# Design review: a nanobody against a Sciscionella PASTA domain-containing protein

Target sequence, possibly one domain of the protein: MSRFGLRFRETRQVPVPSLLGLTGSEARSRASKEGLRLIEFGEGARVVSQDPMAEIWAPPGAAVTVWLDGLDVDAPPIPEPRSR

Starting nanobody (VHH): QVQLVESGGGSVQAGGSLRLSCAASGKTLSEYNIGWFRQAPGKEREGVAALIGSDGSTYYADSVKGRFTVSLDNAKNTVYLQMNSLKPEDTALYYCAAQKLDDTIRMSRRYMDYWGQGTQVTVSA

Predicted structure:
């Protein structure tokens, strides 16, 4: 009975939020509220890129990848780079 | 304790391909999130690719998306980085790293628990 499958069997998708311009902490909080997993690249202060882009529909629990760039004046120093 | 050993680096001309390997011993990589990082001379080490050991999903930095592919061979306990369409700006020392499984994945030096020694990739124009 395709009628029922079409009407109530939506893809179980959620719209990906816009994370652009958020700090890593804000992006993590926003993704958590939407039930999405966040994958962060980079050491910067704010999200400059995301995938999927905002308003794309994704399954619950899907990952959103963000790239953090820009000067992070509030970040603690990366543990000692004088290793060697 | 997990030990990571990278291999497969070398010199290649722009447009070429290389495949890096990261062999692990001590623990199975399916228990970790695995990352590839690179460090060009004079630059900070940056994460370029991630693989979630528990489900095999992969994620990439924008600078390499569509060109790099990560995969896991559970039988060999080895993660691969396939690098295609290489550019001179991909020249760097490439590192494999592992962090304990977590729902939040942060590809950052400060959050990785284990590191390999690195393998050099040089891409000439």
């Amino acid at each position: 009975m395709s009628r029922f499958g079409l009407r109530f069997r939506e893809t179980r998708q959620v719209p990906v939020p816009s994370l652009l311009g958020l700090t890593g902490s804000e992006a993590r909080s926003r993704a958590s509220k939407e039930g999405l997993r966040l994958i962060e690249f980079g050491e910067g202060a704010r999200v400059v890129s995301q995938d999927p882009m905002a308003e794309i529909w994704a399954p619950p629990g899907a990952a959103v990848t963000v790239w953090l760039d820009g000067l992070d004046v509030d970040a603690p120093p990366i543990p000692e780079p004088r290793s060697r | 304790q997990v030990q990571l050993v990278e291999s497969g680096g070398g010199s290649v001309q722009a447009g070429g391909s290389l495949r890096l390997s990261c062999a692990a011993s001590g623990k199975t990589l399916s228990e970790y999130n695995i990352g590839w990082f690179r460090q060009a001379p004079g630059k900070e080490r940056e994460g370029v690719a991630a693989l979630i050991g528990s489900d095999g999903s992969t994620y990439y930095a924008d600078s390499v998306k569509g060109r790099f592919t990560v995969s896991l061979d559970n039988a060999k306990n080895t993660v691969y980085l396939q690098m295609n369409s290489l550019k001179p700006e991909d020249t760097a020392l490439y590192y494999c790293a592992a962090q304990k499984l977590d729902d939040t994945i942060r590809m950052s030096r400060r959050y990785m628990d284990y590191w390999g020694q690195g393998t050099q990739v040089t891409v000439s124009a």

The site centred on the target's strand from Arg37 to Phe41, with Arg28, Glu43 and a loop carrying Pro76 and Ile78 nearby. The binder's CDR3 paired with that strand backbone to backbone, while CDR2 and adjoining framework lay against its side chains. Numbering is sequential along each chain, not by an antibody scheme.

All structures and binding effects here were model predictions, and experiments might disagree. Each mutant was built from and compared with the reference, the best design up to that point.

## 1. Positions 50, 59 and 109

Replacing alanine 50 to proline, tyrosine 59 to arginine and arginine 109 to tyrosine seemed, in the model, to hurt binding. In CDR2, Ala50 had grazed the target's Phe41, and Tyr59 had rested on its Ile39, Phe41 and Ala63. In CDR3, Arg109 had hydrogen-bonded through its backbone to the target's Glu43. The mutant had no reliable pose, and no single replacement could be blamed.

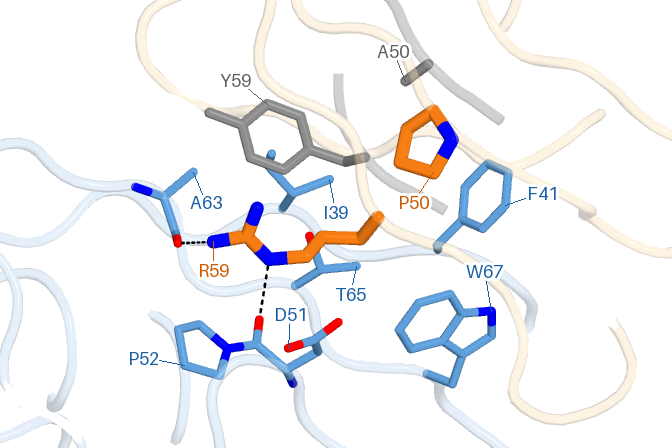
Tyrosine 59 to arginine and alanine 50 to proline near target Ile39 and Phe41, with old side chains gray, new ones orange and target residues blue. The close-ups each come from a single predicted structure, whose polar contacts are dashed; only those that persist from model to model count as bonds in the text.

## 2. Position 105

The binder carrying isoleucine 105 to glutamate underperformed the reference in predicted binding. Ile105, in CDR3, had paired with the backbone of the target's Leu38 and Glu40 and leaned on its Ile39. No dependable pose emerged, but a charge beside that hydrophobic side chain was plausibly costly.

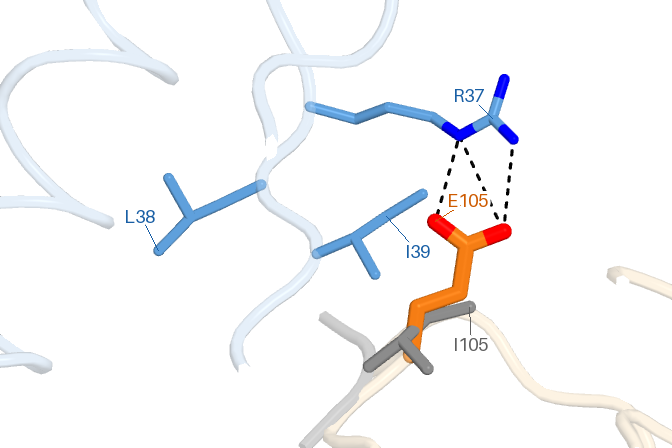
Isoleucine 105 to glutamate beside target Arg37, Leu38 and Ile39.

## 3. Position 106

Taken alone, arginine 106 to aspartate was predicted to bind far less tightly. Arg106, in CDR3, had lain against the target's Arg28 and Glu40. Removing the like-charge pairing with Arg28 might have looked helpful, yet the model could not place the mutant confidently. Aspartate perhaps sacrificed packing and repelled Glu40.

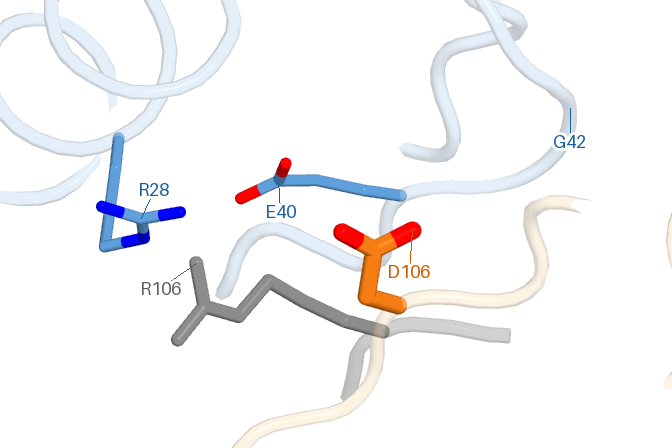
Arginine 106 to aspartate near target Arg28 and Glu40.

## 4. Position 104

Owing to threonine 104 to asparagine, the modelled complex strengthened. Thr104, in CDR3, had rested against the target's Arg28, whereas Asn104 hydrogen-bonded to the backbone of its Leu38. The amide probably helped fasten the loop to the strand edge. This mutant became the reference.

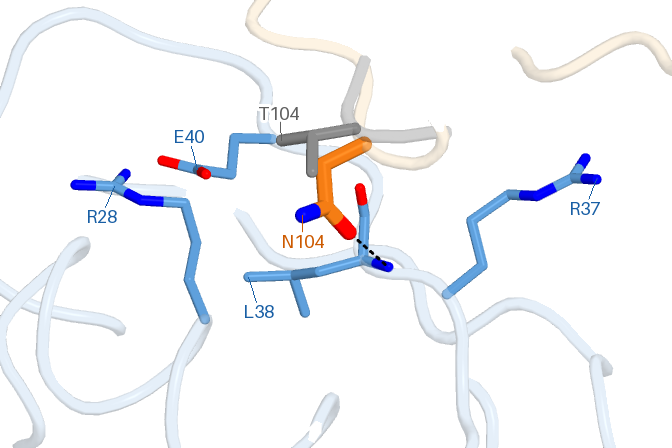
Threonine 104 to asparagine with target Arg28 and Leu38.

## 5. Position 107

Methionine 107 to phenylalanine was a predicted downgrade to binding. This CDR3 residue kept its backbone bond to the target's Glu40 and its contact with Phe41, and added Ile39. However, the binder's Asn104 and Ile105 lost their bonds to target Leu38, and Ser108 lost its bond to target Glu43. The rigid ring apparently unsettled the loop on both sides.

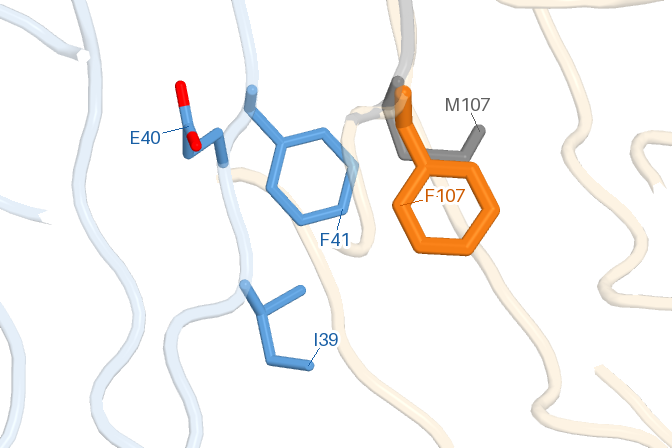
Methionine 107 to phenylalanine against target Ile39, Glu40 and Phe41.

## 6. Position 106

Arginine 106 to histidine seemed to hurt modelled binding severely. His106 still touched the target's Arg28 and hydrogen-bonded to its Glu40, while the binder's Tyr59 lost a hydrogen bond to target Arg37. These modest changes did not explain so large a drop.

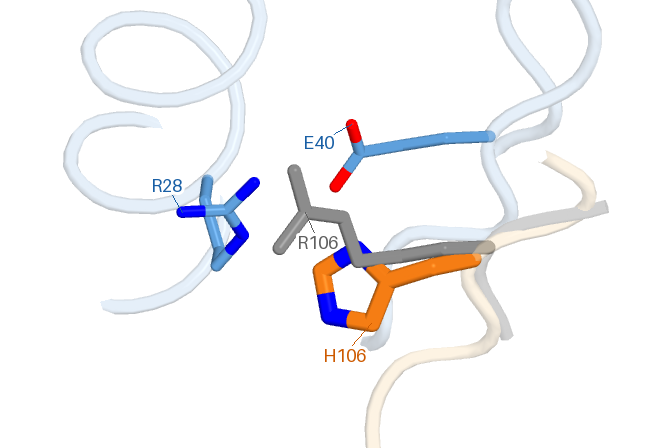
Arginine 106 to histidine with target Arg28 and Glu40.

## 7. Positions 59, 106 and 110

The binder carrying tyrosine 59 to asparagine, arginine 106 to aspartate and arginine 110 to serine fell far below the reference in predicted binding. No trustworthy pose remained. In the reference, CDR3's Arg110 had formed a salt bridge with the target's Glu43 and touched its Pro76 and Ile78. Asp106 had been very damaging alone, so little could be inferred about the other replacements.

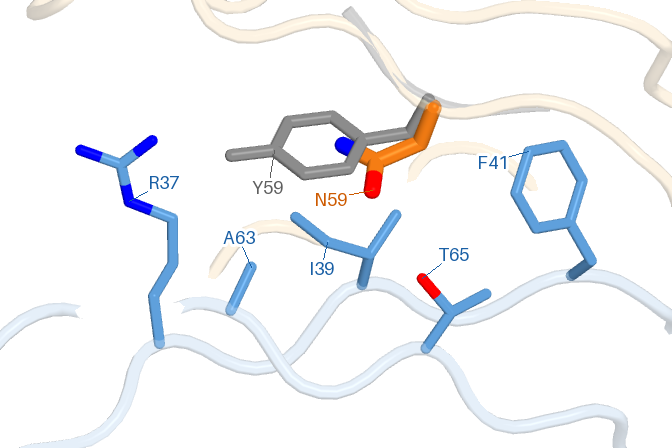
Tyrosine 59 to asparagine near target Arg37, Ile39 and Phe41, with the mutant laid onto the reference pose.

## 8. Positions 52, 106 and 108

Taken together, isoleucine 52 to aspartate, arginine 106 to proline and serine 108 to alanine were predicted to bind far less tightly. The pose was unresolved. Ile52, in CDR2, had touched the target's Arg37, and Ser108, in CDR3, had hydrogen-bonded to its Glu43. Alanine lacked the hydroxyl, and proline could have distorted the paired backbone, but their effects were inseparable.

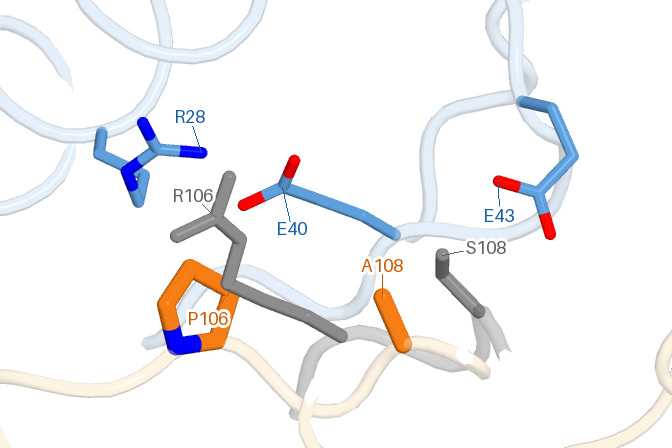
Arginine 106 to proline and serine 108 to alanine near target Arg28, Glu40 and Glu43, with the mutant laid onto the reference pose.

## 9. Positions 106, 108 and 110

With arginine 106 to glutamate, serine 108 to asparagine and arginine 110 to tyrosine, the modelled complex weakened greatly. Again no pose was credible. The binder had lost two positive charges and gained a negative one near the target's Glu40 and Glu43, a likely mismatch, though no replacement was isolated.

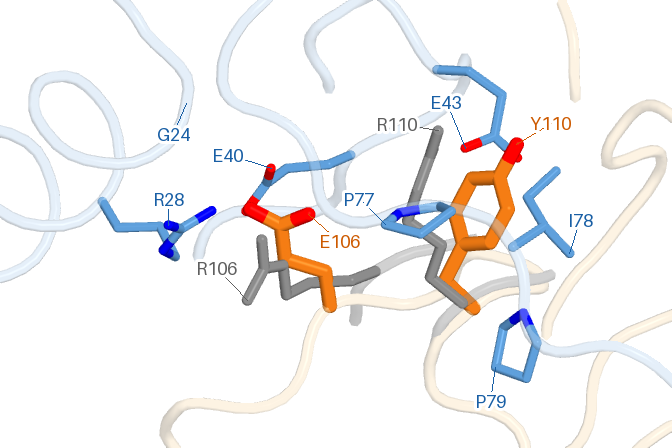
Arginine 110 to tyrosine and arginine 106 to glutamate near target Arg28, Glu40, Glu43 and Ile78, with the mutant laid onto the reference pose.

## 10. Positions 59, 105 and 108

Tyrosine 59 to leucine, isoleucine 105 to leucine and serine 108 to arginine amounted to a predicted downgrade. Arg108 traded the bond to target Glu43 for a salt bridge with Glu40 and bonds to the Gly42 and Gly44 backbone. But the pose shifted: Leu59 kept only target Ile39, the binder's positions 104 and 105 released target Leu38, and its Lys65 lost a salt bridge to target Asp51. The gains apparently did not cover those losses.

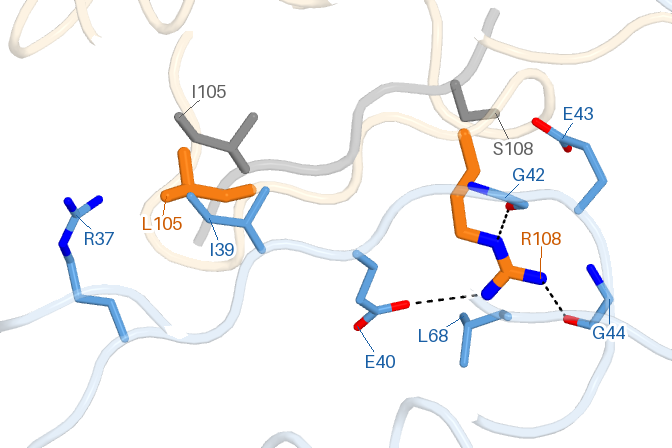
Serine 108 to arginine and isoleucine 105 to leucine among target Ile39, Glu40, Gly42, Glu43 and Gly44.

## 11. Position 105

Isoleucine 105 to tyrosine seemed to hurt predicted binding. Tyr105 kept the target's Ile39 and Glu40 and reached its Arg37, but both it and the binder's Asn104 lost their backbone partner, target Leu38. The bulky ring may have pushed the loop off the strand.

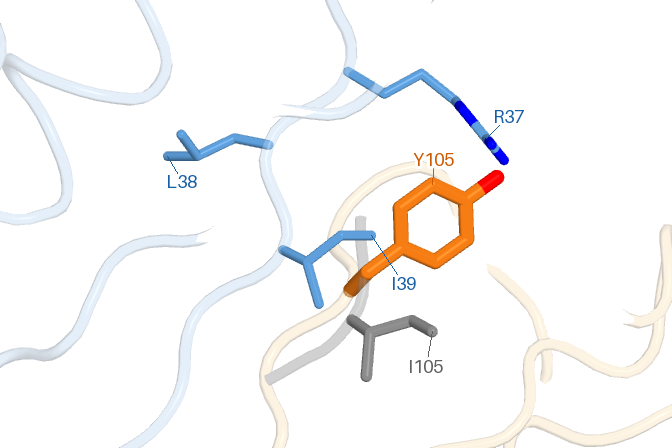
Isoleucine 105 to tyrosine beside target Arg37, Leu38 and Ile39.

## 12. Position 59

The binder carrying tyrosine 59 to lysine greatly underperformed the reference in computed binding. Tyr59 had hydrogen-bonded to the target's Arg37 and covered Ile39 and Ala63, whereas Lys59 merely brushed Ile39 and Thr65. A charge probably suited this largely hydrophobic patch poorly, and a new salt bridge from the binder's Arg109 to target Glu43 did not compensate.

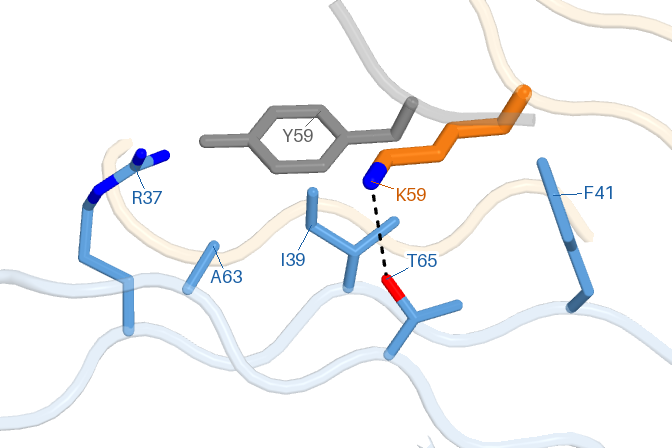
Tyrosine 59 to lysine near target Arg37, Ile39, Ala63 and Thr65.

## 13. Position 55

Taken alone, aspartate 55 to alanine was expected to bind less tightly. Asp55, in CDR2, had formed a salt bridge with the target's Arg37, and Ala55 made no lasting contact. Losing that charge pair was the likely cost.

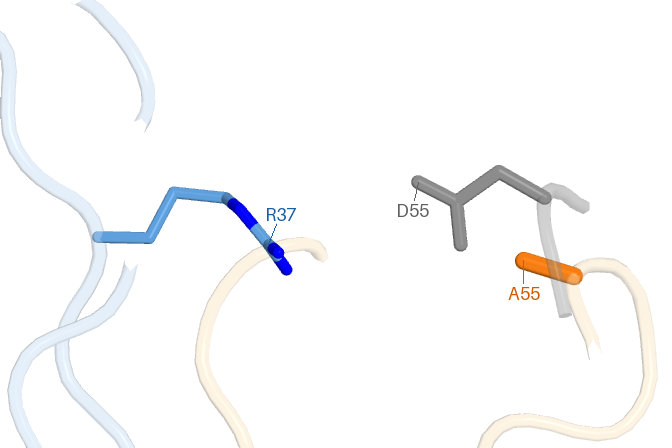
Aspartate 55 to alanine near target Arg37.

## 14. Position 59

Owing to tyrosine 59 to methionine, the predicted complex strengthened. Met59 gave up the bond to the target's Arg37 and settled on Ile39, Phe41 and Thr65. The binder's Ala50 and Ile52 gained packing on Phe41 and Ile39 respectively, and its Tyr60 backbone bonded to target Trp67. A flexible, uncharged side chain seemingly let CDR2 fit better, outweighing the loss of the binder's bonds to target Leu38 and Asp51. This mutant became the reference.

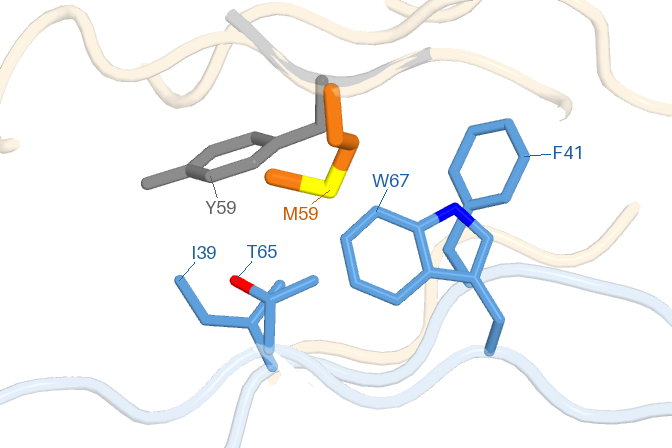
Tyrosine 59 to methionine against target Ile39, Phe41, Thr65 and Trp67, with the old binder laid onto the new pose.

## 15. Positions 59, 103 and 105

Methionine 59 to isoleucine, aspartate 103 to phenylalanine and isoleucine 105 to alanine were together a predicted upgrade. Ile59 extended the hydrophobic contact to the target's Trp67. In CDR3, Asp103 had made no steady contact, but Phe103 lay on the target's Leu36 and Arg37, bonding to the latter through its backbone. Ala105 and Asn104 regained target Leu38, perhaps because alanine left more room, and the binder's Ser54 bonded to target Arg37. Credit could not be divided, and all three replacements entered the reference.

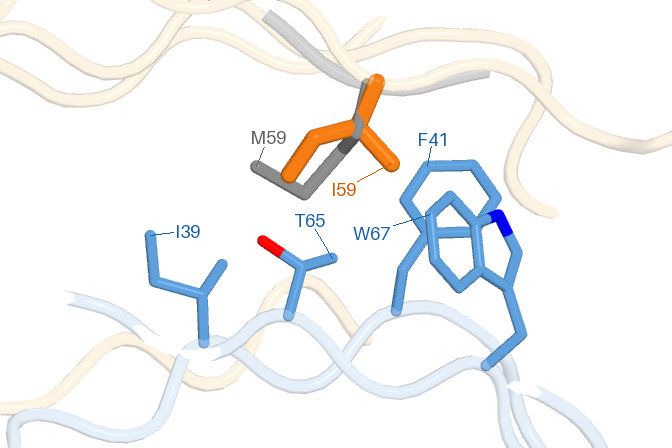
Methionine 59 to isoleucine against target Ile39, Phe41, Thr65 and Trp67.

## 16. Position 106

Arginine 106 to phenylalanine seemed to hurt modelled binding. The ring lay against the target's Arg28 and Glu40 but could not reproduce the salt bridge that Arg106 made with Glu40 in this reference. Packing alone appeared insufficient.

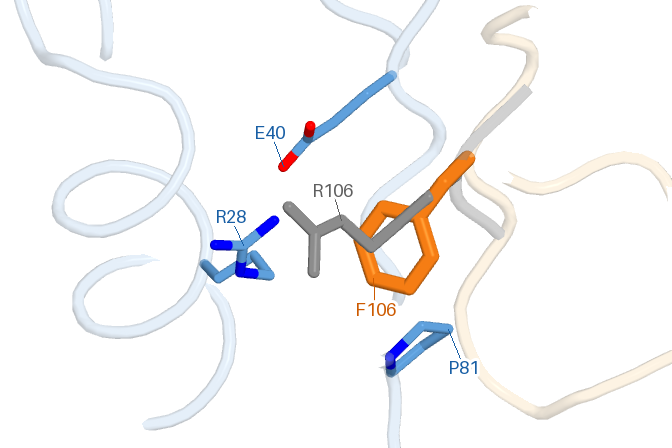
Arginine 106 to phenylalanine with target Arg28, Glu40 and Pro81.

## The resulting design

Mutant 15 was the best overall, with a confidently modelled interface and far better predicted binding than the start. It carried tyrosine 59 to isoleucine, aspartate 103 to phenylalanine, threonine 104 to asparagine and isoleucine 105 to alanine.

Final sequence: QVQLVESGGGSVQAGGSLRLSCAASGKTLSEYNIGWFRQAPGKEREGVAALIGSDGSTIYADSVKGRFTVSLDNAKNTVYLQMNSLKPEDTALYYCAAQKLDFNARMSRRYMDYWGQGTQVTVSA

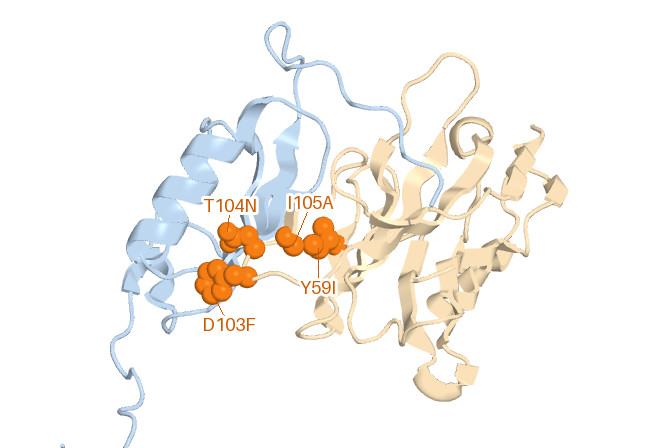
The whole final complex, with the target pale blue, the binder pale orange and side chains that differ from the start as orange spheres.

## What the target wanted

The predictions favored CDR3 positions 103 to 107 fitted along the target's strand, with backbone bonds to Leu38, Glu40 and Gly42. That meant asparagine at 104, methionine at 107 and, on evidence from a combined mutant only, phenylalanine at 103 and a small residue at 105. Aromatic rings at 105 or 107, and glutamate at 105, were disfavored.

At binder position 59, the predictions favored methionine or isoleucine over the target's Ile39 and Phe41, and strongly disfavored lysine. Aspartate at 55 was preferred to alanine, although its salt bridge was not among the final contacts.

Near the target's Glu40 and Glu43, the predictions favored keeping the binder's Arg106 despite the neighbouring target Arg28: every mutant that replaced it fared worse. Ser108, Arg109 and Arg110 also contacted the target, but were never tested singly.